Designing a nanobody against acetolactate synthase

The target was acetolactate synthase from Edaphobacter, or possibly one domain of it. The site lay mostly across its beta strands, with some adjoining loop residues, and mixed small hydrophobic side chains with charged and polar ones.

Target sequence: MVWTYRITAVARPRLVMRLAQVYDQHLLEIDRMSIVRERDVTAVRIEVQCDEYLAHRIHAKLYRLTDIAHVELSNAQEGIVSEGDIPSPNAPSQFDPMTPQP

The starting binder was a 124-residue nanobody: QVQLQESGGGLVQTGGSLRLSCKASGRTFSKDDFAWSRQAPGKQREFVASIDYKDGSTYYSGSVKGRFTVSRDNAKETVYLQMNDLKPEDSAVYYCAAIVPLGGGPFGPLGIYWGRGTQVTVSS

Predicted complex (target, then binder):
């Protein structure tokens, strides 16, 4: 599964390396990373491939780092369903138990 | 592309309150994150607070936590910093920043844009 981390942080020396170390400690390769830093603010996006359990463990560890103001974890499939519409055959949807064919 | 204008600064006595405003004009205010920072003369710029666009979560530096509150009003395209129980060490120029997606999806380019600042002076 592909996971994206959206991170807002205080700009500090070695912040990017401290973020990368969290993934490295879990033997996880970063597939994509974007960084912008202006004055005392840093915004980072990170993409990795891993199972959901590891993705949430990483998120919890990032959340606890000093200088991290916000970290959001998202998955491309969850992004599709974020408004309560479920792309899976999601029989458990409370407003779409089964879509009749048009 | 994004222009930020801070207002609401001024002179206030210790223990007083001020509310700063940051009017943003530009593309999509509702998908931008915002931050406040400050700089006193002869000191390094200091992060103060931030607010996330998606879930509205907030973050505060230790020096202001419990005294300052950041908020946003999407309809007015304005970010606020409510500053209570002000102390002389809060005297600074306060800057607003926007963290702006510039297009191209989640890994597209980002911009960080700063306003010109507003002066807050806390007297004893």
């Amino acid at each position: 599964m592909v996971w994206t981390y959206r991170i807002t942080a205080v700009a500090r020396p070695r912040l990017v390396m401290r973020l990368a170390q969290v993934y490295d400690q879990h033997l996880l390769e970063i597939d994509r990373m974007s960084i912008v830093r202006e004055r005392d603010v840093t915004a980072v996006r990170i993409e990795v491939q891993c199972d959901e359990y590891l993705a949430h463990r990483i998120h919890a560890k990032l959340y606890r780092l000093t200088d991290i103001a916000h970290v959001e974890l998202s998955n491309a499939q969850e992004g599709i369903v974020s408004e309560g519409d479920i792309p899976s055959p999601n029989a458990p949807s409370q407003f779409d138990p089964m879509t009749p064919q048009p | 592309q994004v222009q930020l204008q801070e207002s609401g600064g001024g002179l206030v006595q210790t223990g007083g309150s001020l509310r700063l405003s940051c009017k943003a004009s530009g593309r999509t205010f509702s998908k931008d994150d915002f931050a406040w920072s400050r700089q006193a003369p002869g000191k390094q710029r200091e992060f103060v607070a931030s607010i996330d666009y998606k879930d509205g979560s907030t973050y505060y530096s230790g020096s202001v936590k419990g005294r300052f509150t950041v908020s946003r009003d999407n309809a007015k395209e304005t970010v606020y910093l409510q500053m209570n129980d002000l102390k002389p060490e809060d005297s600074a120029v306060y800057y607003c920043a926007a963290i702006v997606p510039l297009g191209g999806g989640p890994f597209g380019p980002l911009g960080i844009y700063w306003g010109r600042g507003t002066q807050v002076t806390v007297s004893s």

Residues are numbered sequentially along each chain, not by an antibody scheme. All structures and binding effects here were computed, and none was measured. Each candidate carried one or more replacements in the best nanobody so far, called the template, and was compared with it.

1. The predicted change in binding for L110→W was a large decrease. In the template, this CDR3 leucine rested against the target's V36 and R45. With tryptophan there, no reliable complex emerged, so new contacts could not be read. The rigid double ring may have been too bulky for the spot.

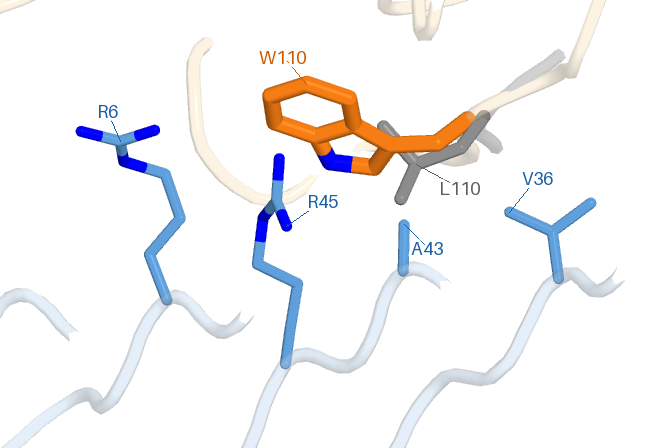
L110→W laid onto the template's pose near target R6, V36, A43 and R45, with the old side chain gray, the new one orange and target residues blue. The close-ups each come from a single predicted structure, whose polar contacts are dashed; a bond that most other predictions lack is treated as absent in the text.

2. The computed effect of Y53→W + I99→S + L110→E on binding was detrimental. The original side chains had leaned on target R6, V41, and V36 with R45, respectively. The candidate had no trustworthy pose. Trading greasy CDR3 residues for polar ones plausibly left the target's valines poorly covered, though no single replacement could be blamed.

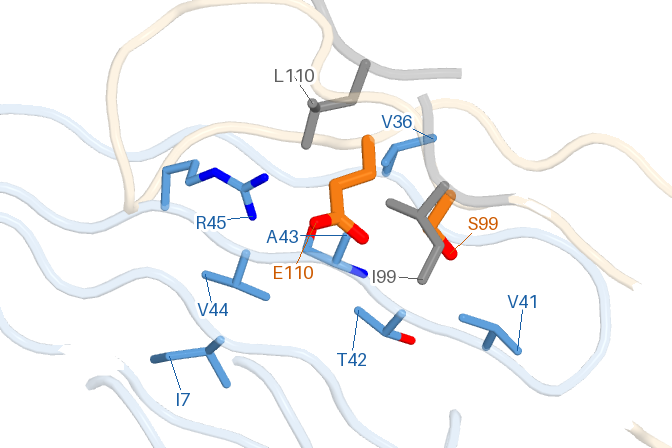
L110→E and I99→S laid onto the template's pose near target V36, V41, A43 and R45.

3. I112→F yielded a binder predicted to grip the target more firmly than the template. The CDR3 isoleucine had touched target V36, R37, E38 and V41. Phenylalanine gave up R37 but reached A43, and its broad ring probably covered these small hydrophobic residues better. The pose shifted, and binder S50 replaced D52 as a hydrogen-bond partner of target H70. This candidate became the template.

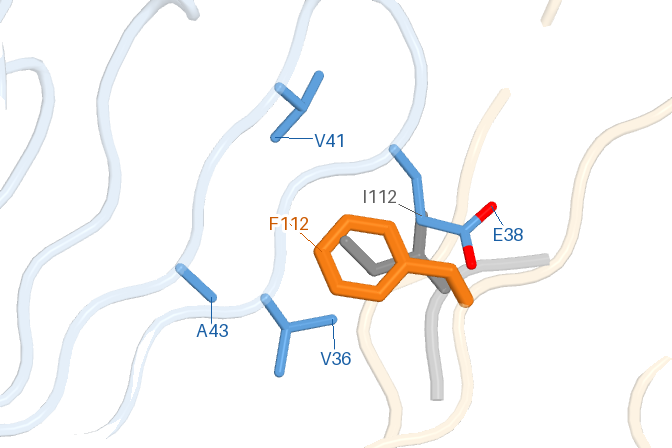
I112→F beside target V36, E38, V41 and A43, with the old binder laid onto the new pose.

4. The G26→L + D52→Q + S57→T variant was predicted to associate less readily than the template. In CDR2, neutral glutamine still lay against target H70 but lacked the aspartate's salt bridge to R6. Threonine lost the serine's hydrogen bond to H70 and only grazed A69. Position 26 made no lasting contact either way. Binder D33 also lost its salt bridge to target R6, so thinner polar pairing overall may explain the result.

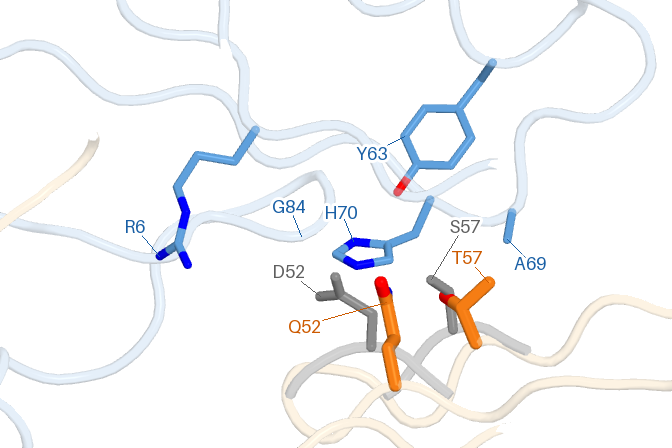
D52→Q and S57→T with target R6, A69 and H70.

5. The modeled complex suggested that I51→H loosened binding. This CDR2 isoleucine had only brushed target H70, and histidine made no steady contact. The pose moved, handing a hydrogen bond with H70 from binder S50 back to D52. These contacts did not clearly account for the loss.

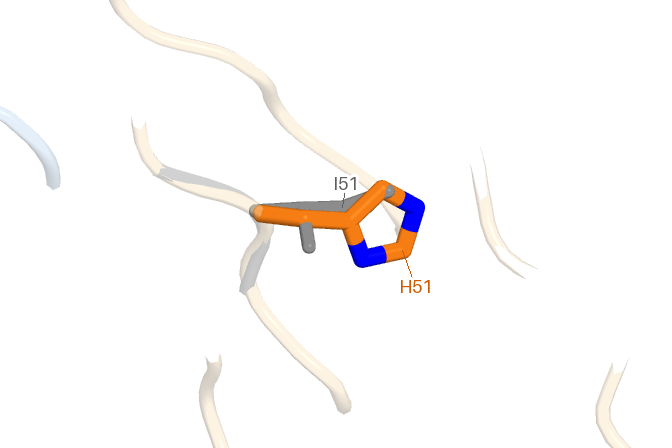
I51→H, with the old binder laid onto the new pose and no target residue close enough to draw.

6. Predicted binding worsened sharply with T58→H + F107→D + F112→K. Binder T58 had been marginal, but CDR3's F107 had spread across target R32, M33, S34, R45, I46 and E47, while F112 covered the valines. No dependable pose remained. Charged groups are costly to bury, and putting them in place of both rings probably undermined the loop's packing.

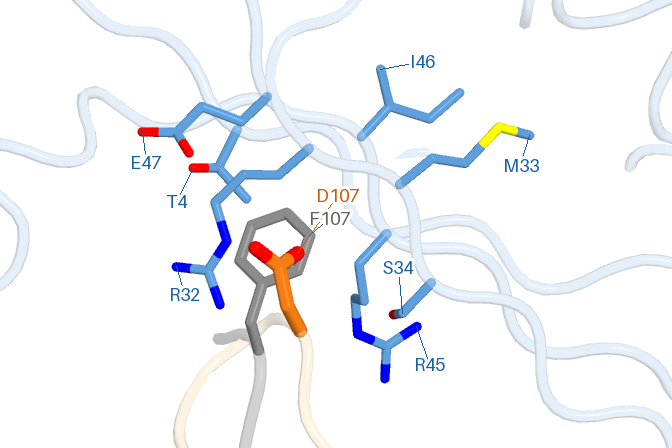
F107→D laid onto the template's pose near target R32, M33, S34, R45, I46 and E47.

7. For T28→F + S50→Y + L110→Q, the predicted change was a steep drop in binding. Binder T28 had no regular partner, S50 hydrogen-bonded to target H70, and L110 lightly touched V36, A43 and R45. The candidate could not be placed with confidence. Tyrosine may have crowded H70, or glutamine may have been too polar for its surroundings.

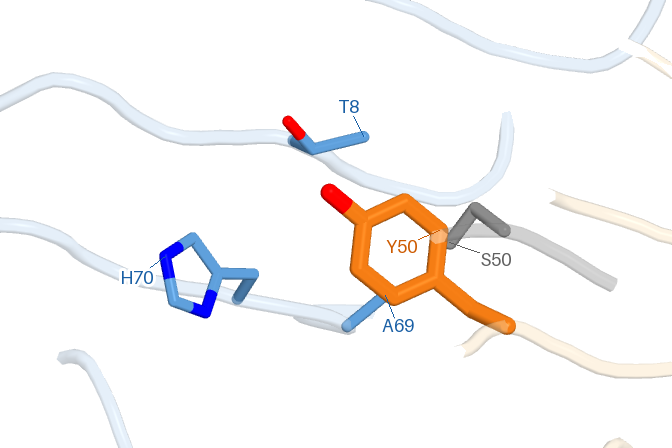
S50→Y with target T8, A69 and H70.

8. The effect of D52→G + G56→S + P101→E on modeled binding was favorable. In CDR3, proline had made no steady contact, whereas glutamate formed salt bridges with target R6 and R45. Glycine surrendered position 52's salt bridge to R6, and position 56 stayed out of contact. As the pose shifted, binder D33 moved from target R6 to T8, and Y53 from R6 to E72. An acid reaching both arginines was the likeliest benefit, though it was not tested alone. The candidate became the template, keeping all three replacements.

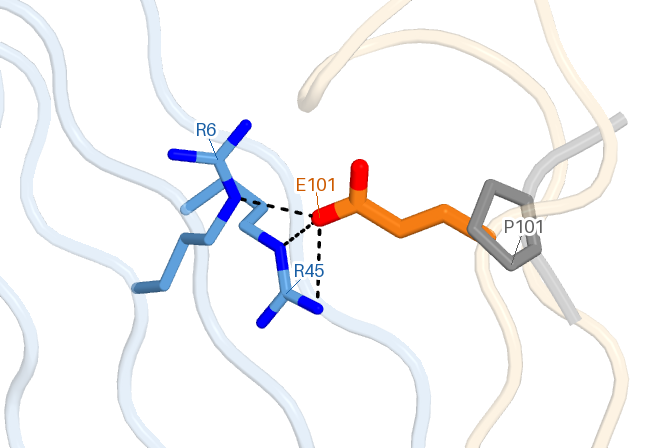
P101→E with target R6 and R45.

9. D33→S + P106→G + F112→R gave a binder expected to hold the target far less firmly. Binder D33 had hydrogen-bonded to target T8, P106 had nestled against T4 and R6, and F112 had covered V36, V41 and A43. No reliable pose was found. Glycine may have made CDR3 too flexible, and arginine seemed a poor match for a largely hydrophobic patch.

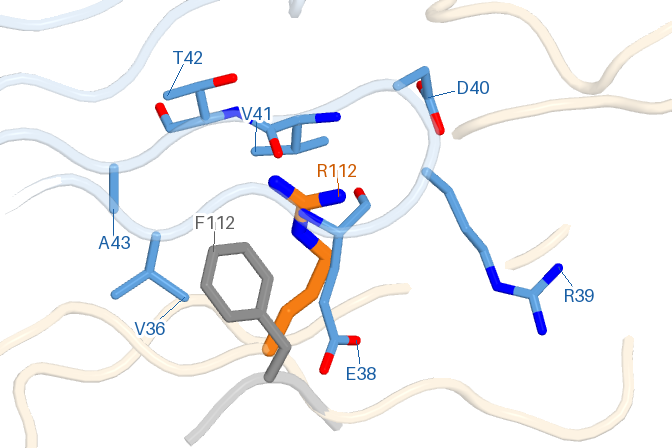
F112→R laid onto the template's pose near target V36, E38, V41 and A43.

10. The S56→E + F107→I + L110→Y variant was computed to associate much less readily. The smaller I107 kept target R32, R45 and I46 but lost M33, S34 and E47. Y110 actually reached further than leucine had, adding A43, V44 and a hydrogen bond to R6, while position 56 stayed clear. Binder P106 slipped off target T4 and R6. The lost coverage may have outweighed the tyrosine's new contacts.

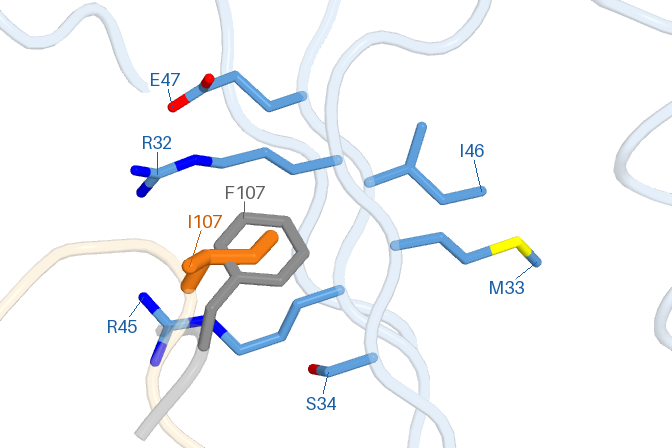
F107→I near target R32, M33, S34, R45, I46 and E47, with the old binder laid onto the new pose.

11. Modeling suggested that D33→T left binding about the same. The CDR1 aspartate's hydrogen bond to target T8 gave way to simple packing against that residue, and binder I99 drifted off target V41. A charge was apparently dispensable here in this template, which stayed as it was.

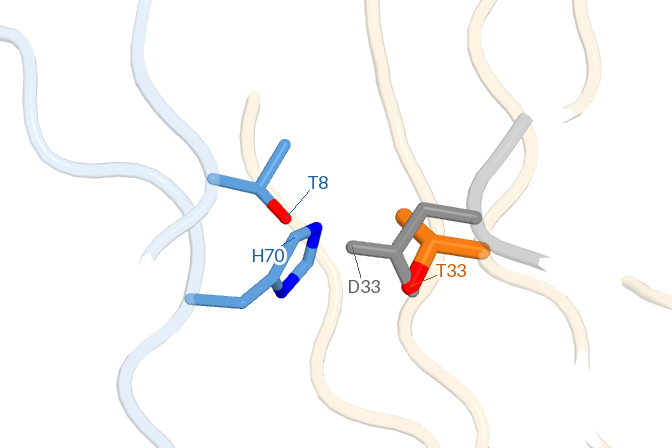
D33→T with target T8 and H70.

12. Binding was predicted to worsen greatly with S50→V + Y59→R + F107→I. Valine, lacking a hydroxyl, lost the hydrogen bond to target H70 and touched A69 instead. CDR2's Y59 had lain across target V10, D67, I68 and A69 and hydrogen-bonded to the D67 backbone, but arginine kept only A69. Isoleucine again missed target M33 and S34. Any of these losses could have contributed.

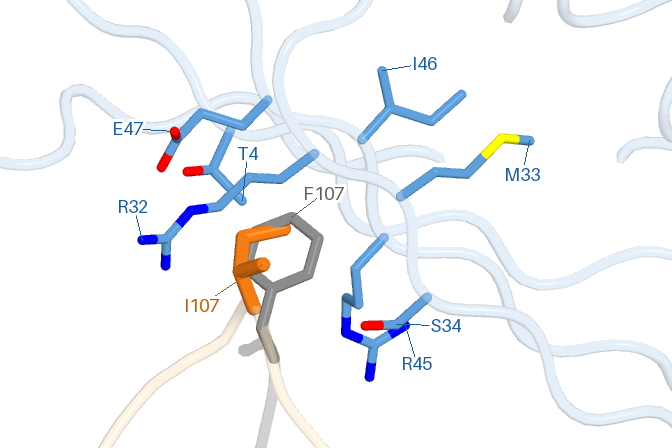
F107→I with target R32, M33, S34, R45, I46 and E47.

13. The computed change for T28→S + S56→D + Y59→R was a large fall in binding. Positions 28 and 56 had no steady partners before or after. R59 hydrogen-bonded to the backbone of target Y63 and I68 but abandoned V10 and D67, and framework residues S37 and F47 lost their hold on target D40. Losing the tyrosine was the most likely cause, as its ring seemed to help seat the binder.

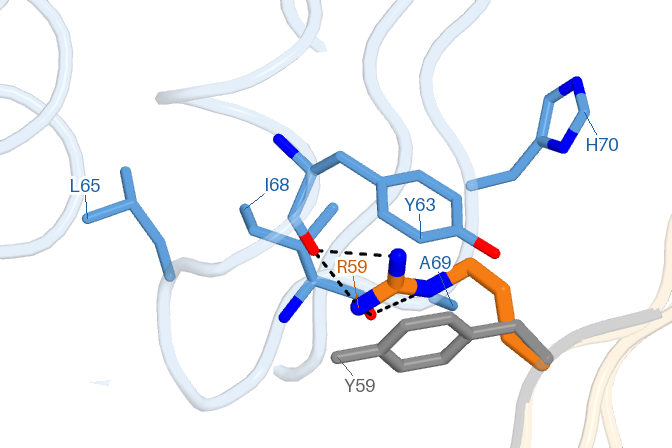
Y59→R near target Y63, I68, A69 and H70, with the old binder laid onto the new pose.

14. S30→G + S56→E + P106→E had a detrimental effect on predicted binding. Positions 30 and 56 remained off the target. Glutamate at 106 lost the proline's packing against target T4 and R6 and merely skimmed R45. An extra acid near the arginines was thus not enough, perhaps because proline had also held CDR3 in shape.

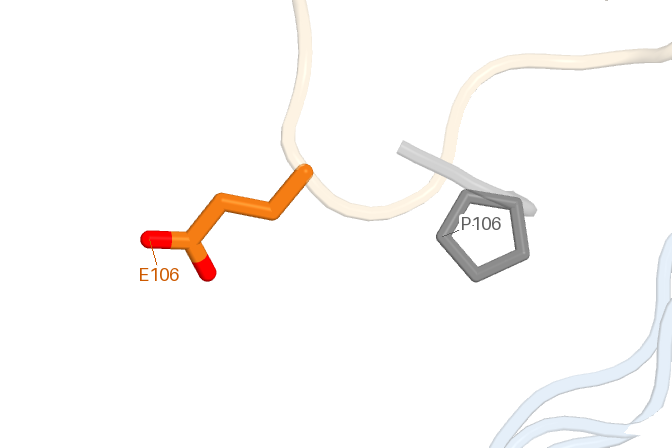
P106→E, with the old binder laid onto the new pose and no target residue close enough to draw.

15. S30→L + S50→E + F112→V produced a binder with a far weaker predicted grip, and its pose was uncertain. Binder S30 had been out of contact, but S50 had sat against target H70 and F112 across V36, E38, V41 and A43. Glutamate may have been too long for the first spot, and valine too short for the second.

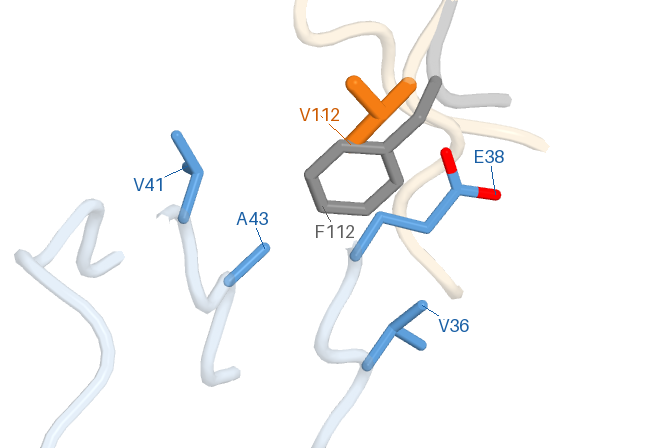
F112→V laid onto the template's pose near target V36, E38, V41 and A43.

16. The S50→R + G52→P + S56→V variant was expected to associate far less readily than the template. Binder S50 had hydrogen-bonded to target H70, G52 had just grazed it, and S56 had no steady partner. No convincing complex formed. Arginine may have lacked room, and proline may have strained the CDR2 backbone.

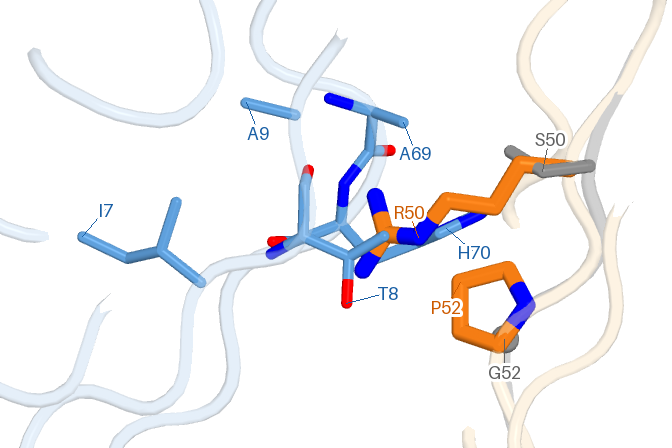
S50→R and G52→P laid onto the template's pose near target T8, A69 and H70.

17. The modeled complex indicated that D33→T + F107→W + F112→I tightened binding. W107 kept the packing against target R32, M33, R45, I46 and E47 and added a hydrogen bond to S34, which phenylalanine's ring cannot donate. I112, the starting residue restored, held V36, E38 and V41 but let go of A43. T33 rested on target T8, and binder G108 gained a backbone hydrogen bond to target R45. Since D33→T alone had been neutral and phenylalanine had earlier beaten isoleucine at 112, tryptophan was the probable source of the gain, although it was never isolated. This candidate became the template.

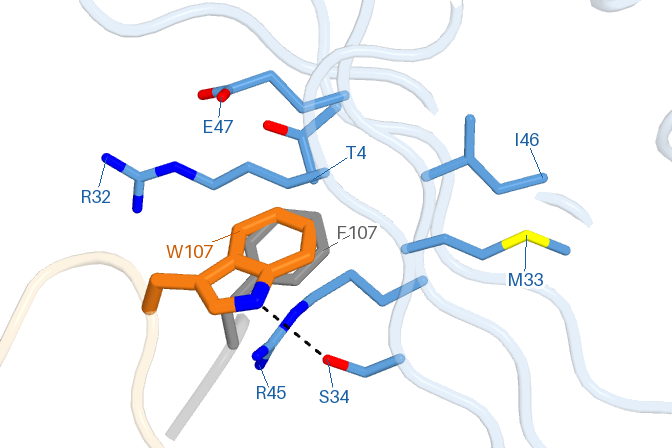
F107→W with target R32, M33, S34, R45, I46 and E47.

18. Predicted binding held with G104→P. Neither residue made steady contact with the target, and this part of CDR3 apparently tolerated a stiffer backbone without profiting from it. The template kept its glycine.

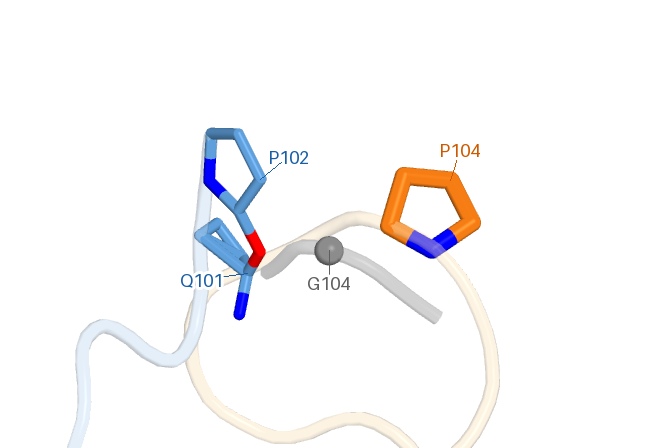
G104→P with target Q101 and P102.

The best design overall was candidate 17, which had a confidently modeled interface and was predicted to bind far better than the start. It carried D33→T + D52→G + G56→S + P101→E + F107→W.

Final sequence: QVQLQESGGGLVQTGGSLRLSCKASGRTFSKDTFAWSRQAPGKQREFVASIGYKDSSTYYSGSVKGRFTVSRDNAKETVYLQMNDLKPEDSAVYYCAAIVELGGGPWGPLGIYWGRGTQVTVSS

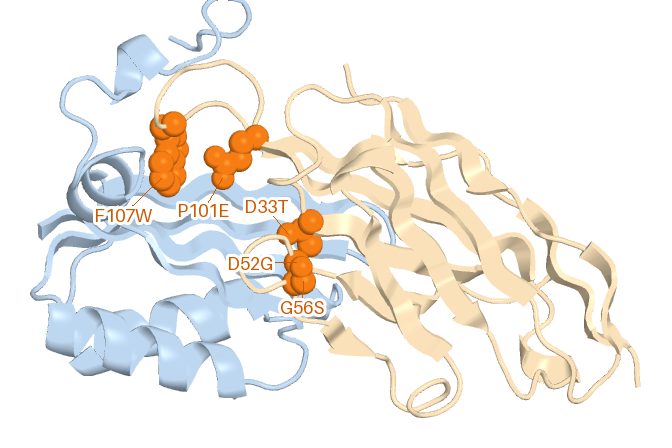
The whole final complex, with the target pale blue, the binder pale orange and side chains that differ from the start as orange spheres.

The predictions favored a binder that laid CDR3 across the target's strands. That meant a large aromatic at 107 over target R32, M33, I46 and E47, with tryptophan also bonding to S34, and glutamate at 101 pairing with target R6 and R45. Target V36, V41 and A43 were best served by hydrophobic partners: leucine at 110, and phenylalanine or isoleucine at 112. In CDR2, the predictions favored a small serine at 50 for target H70 and tyrosine at 59 for V10, I68 and A69. Framework residues F47 and W114 stayed against target V41.

Candidates fared worse in the predictions when they put charge at 110 or 112, enlarged 50 or 110, shrank 107, or gave up the binder's I51, Y59 or P106. Most of those replacements came in groups, so the firmest individual warnings were against L110→W and I51→H.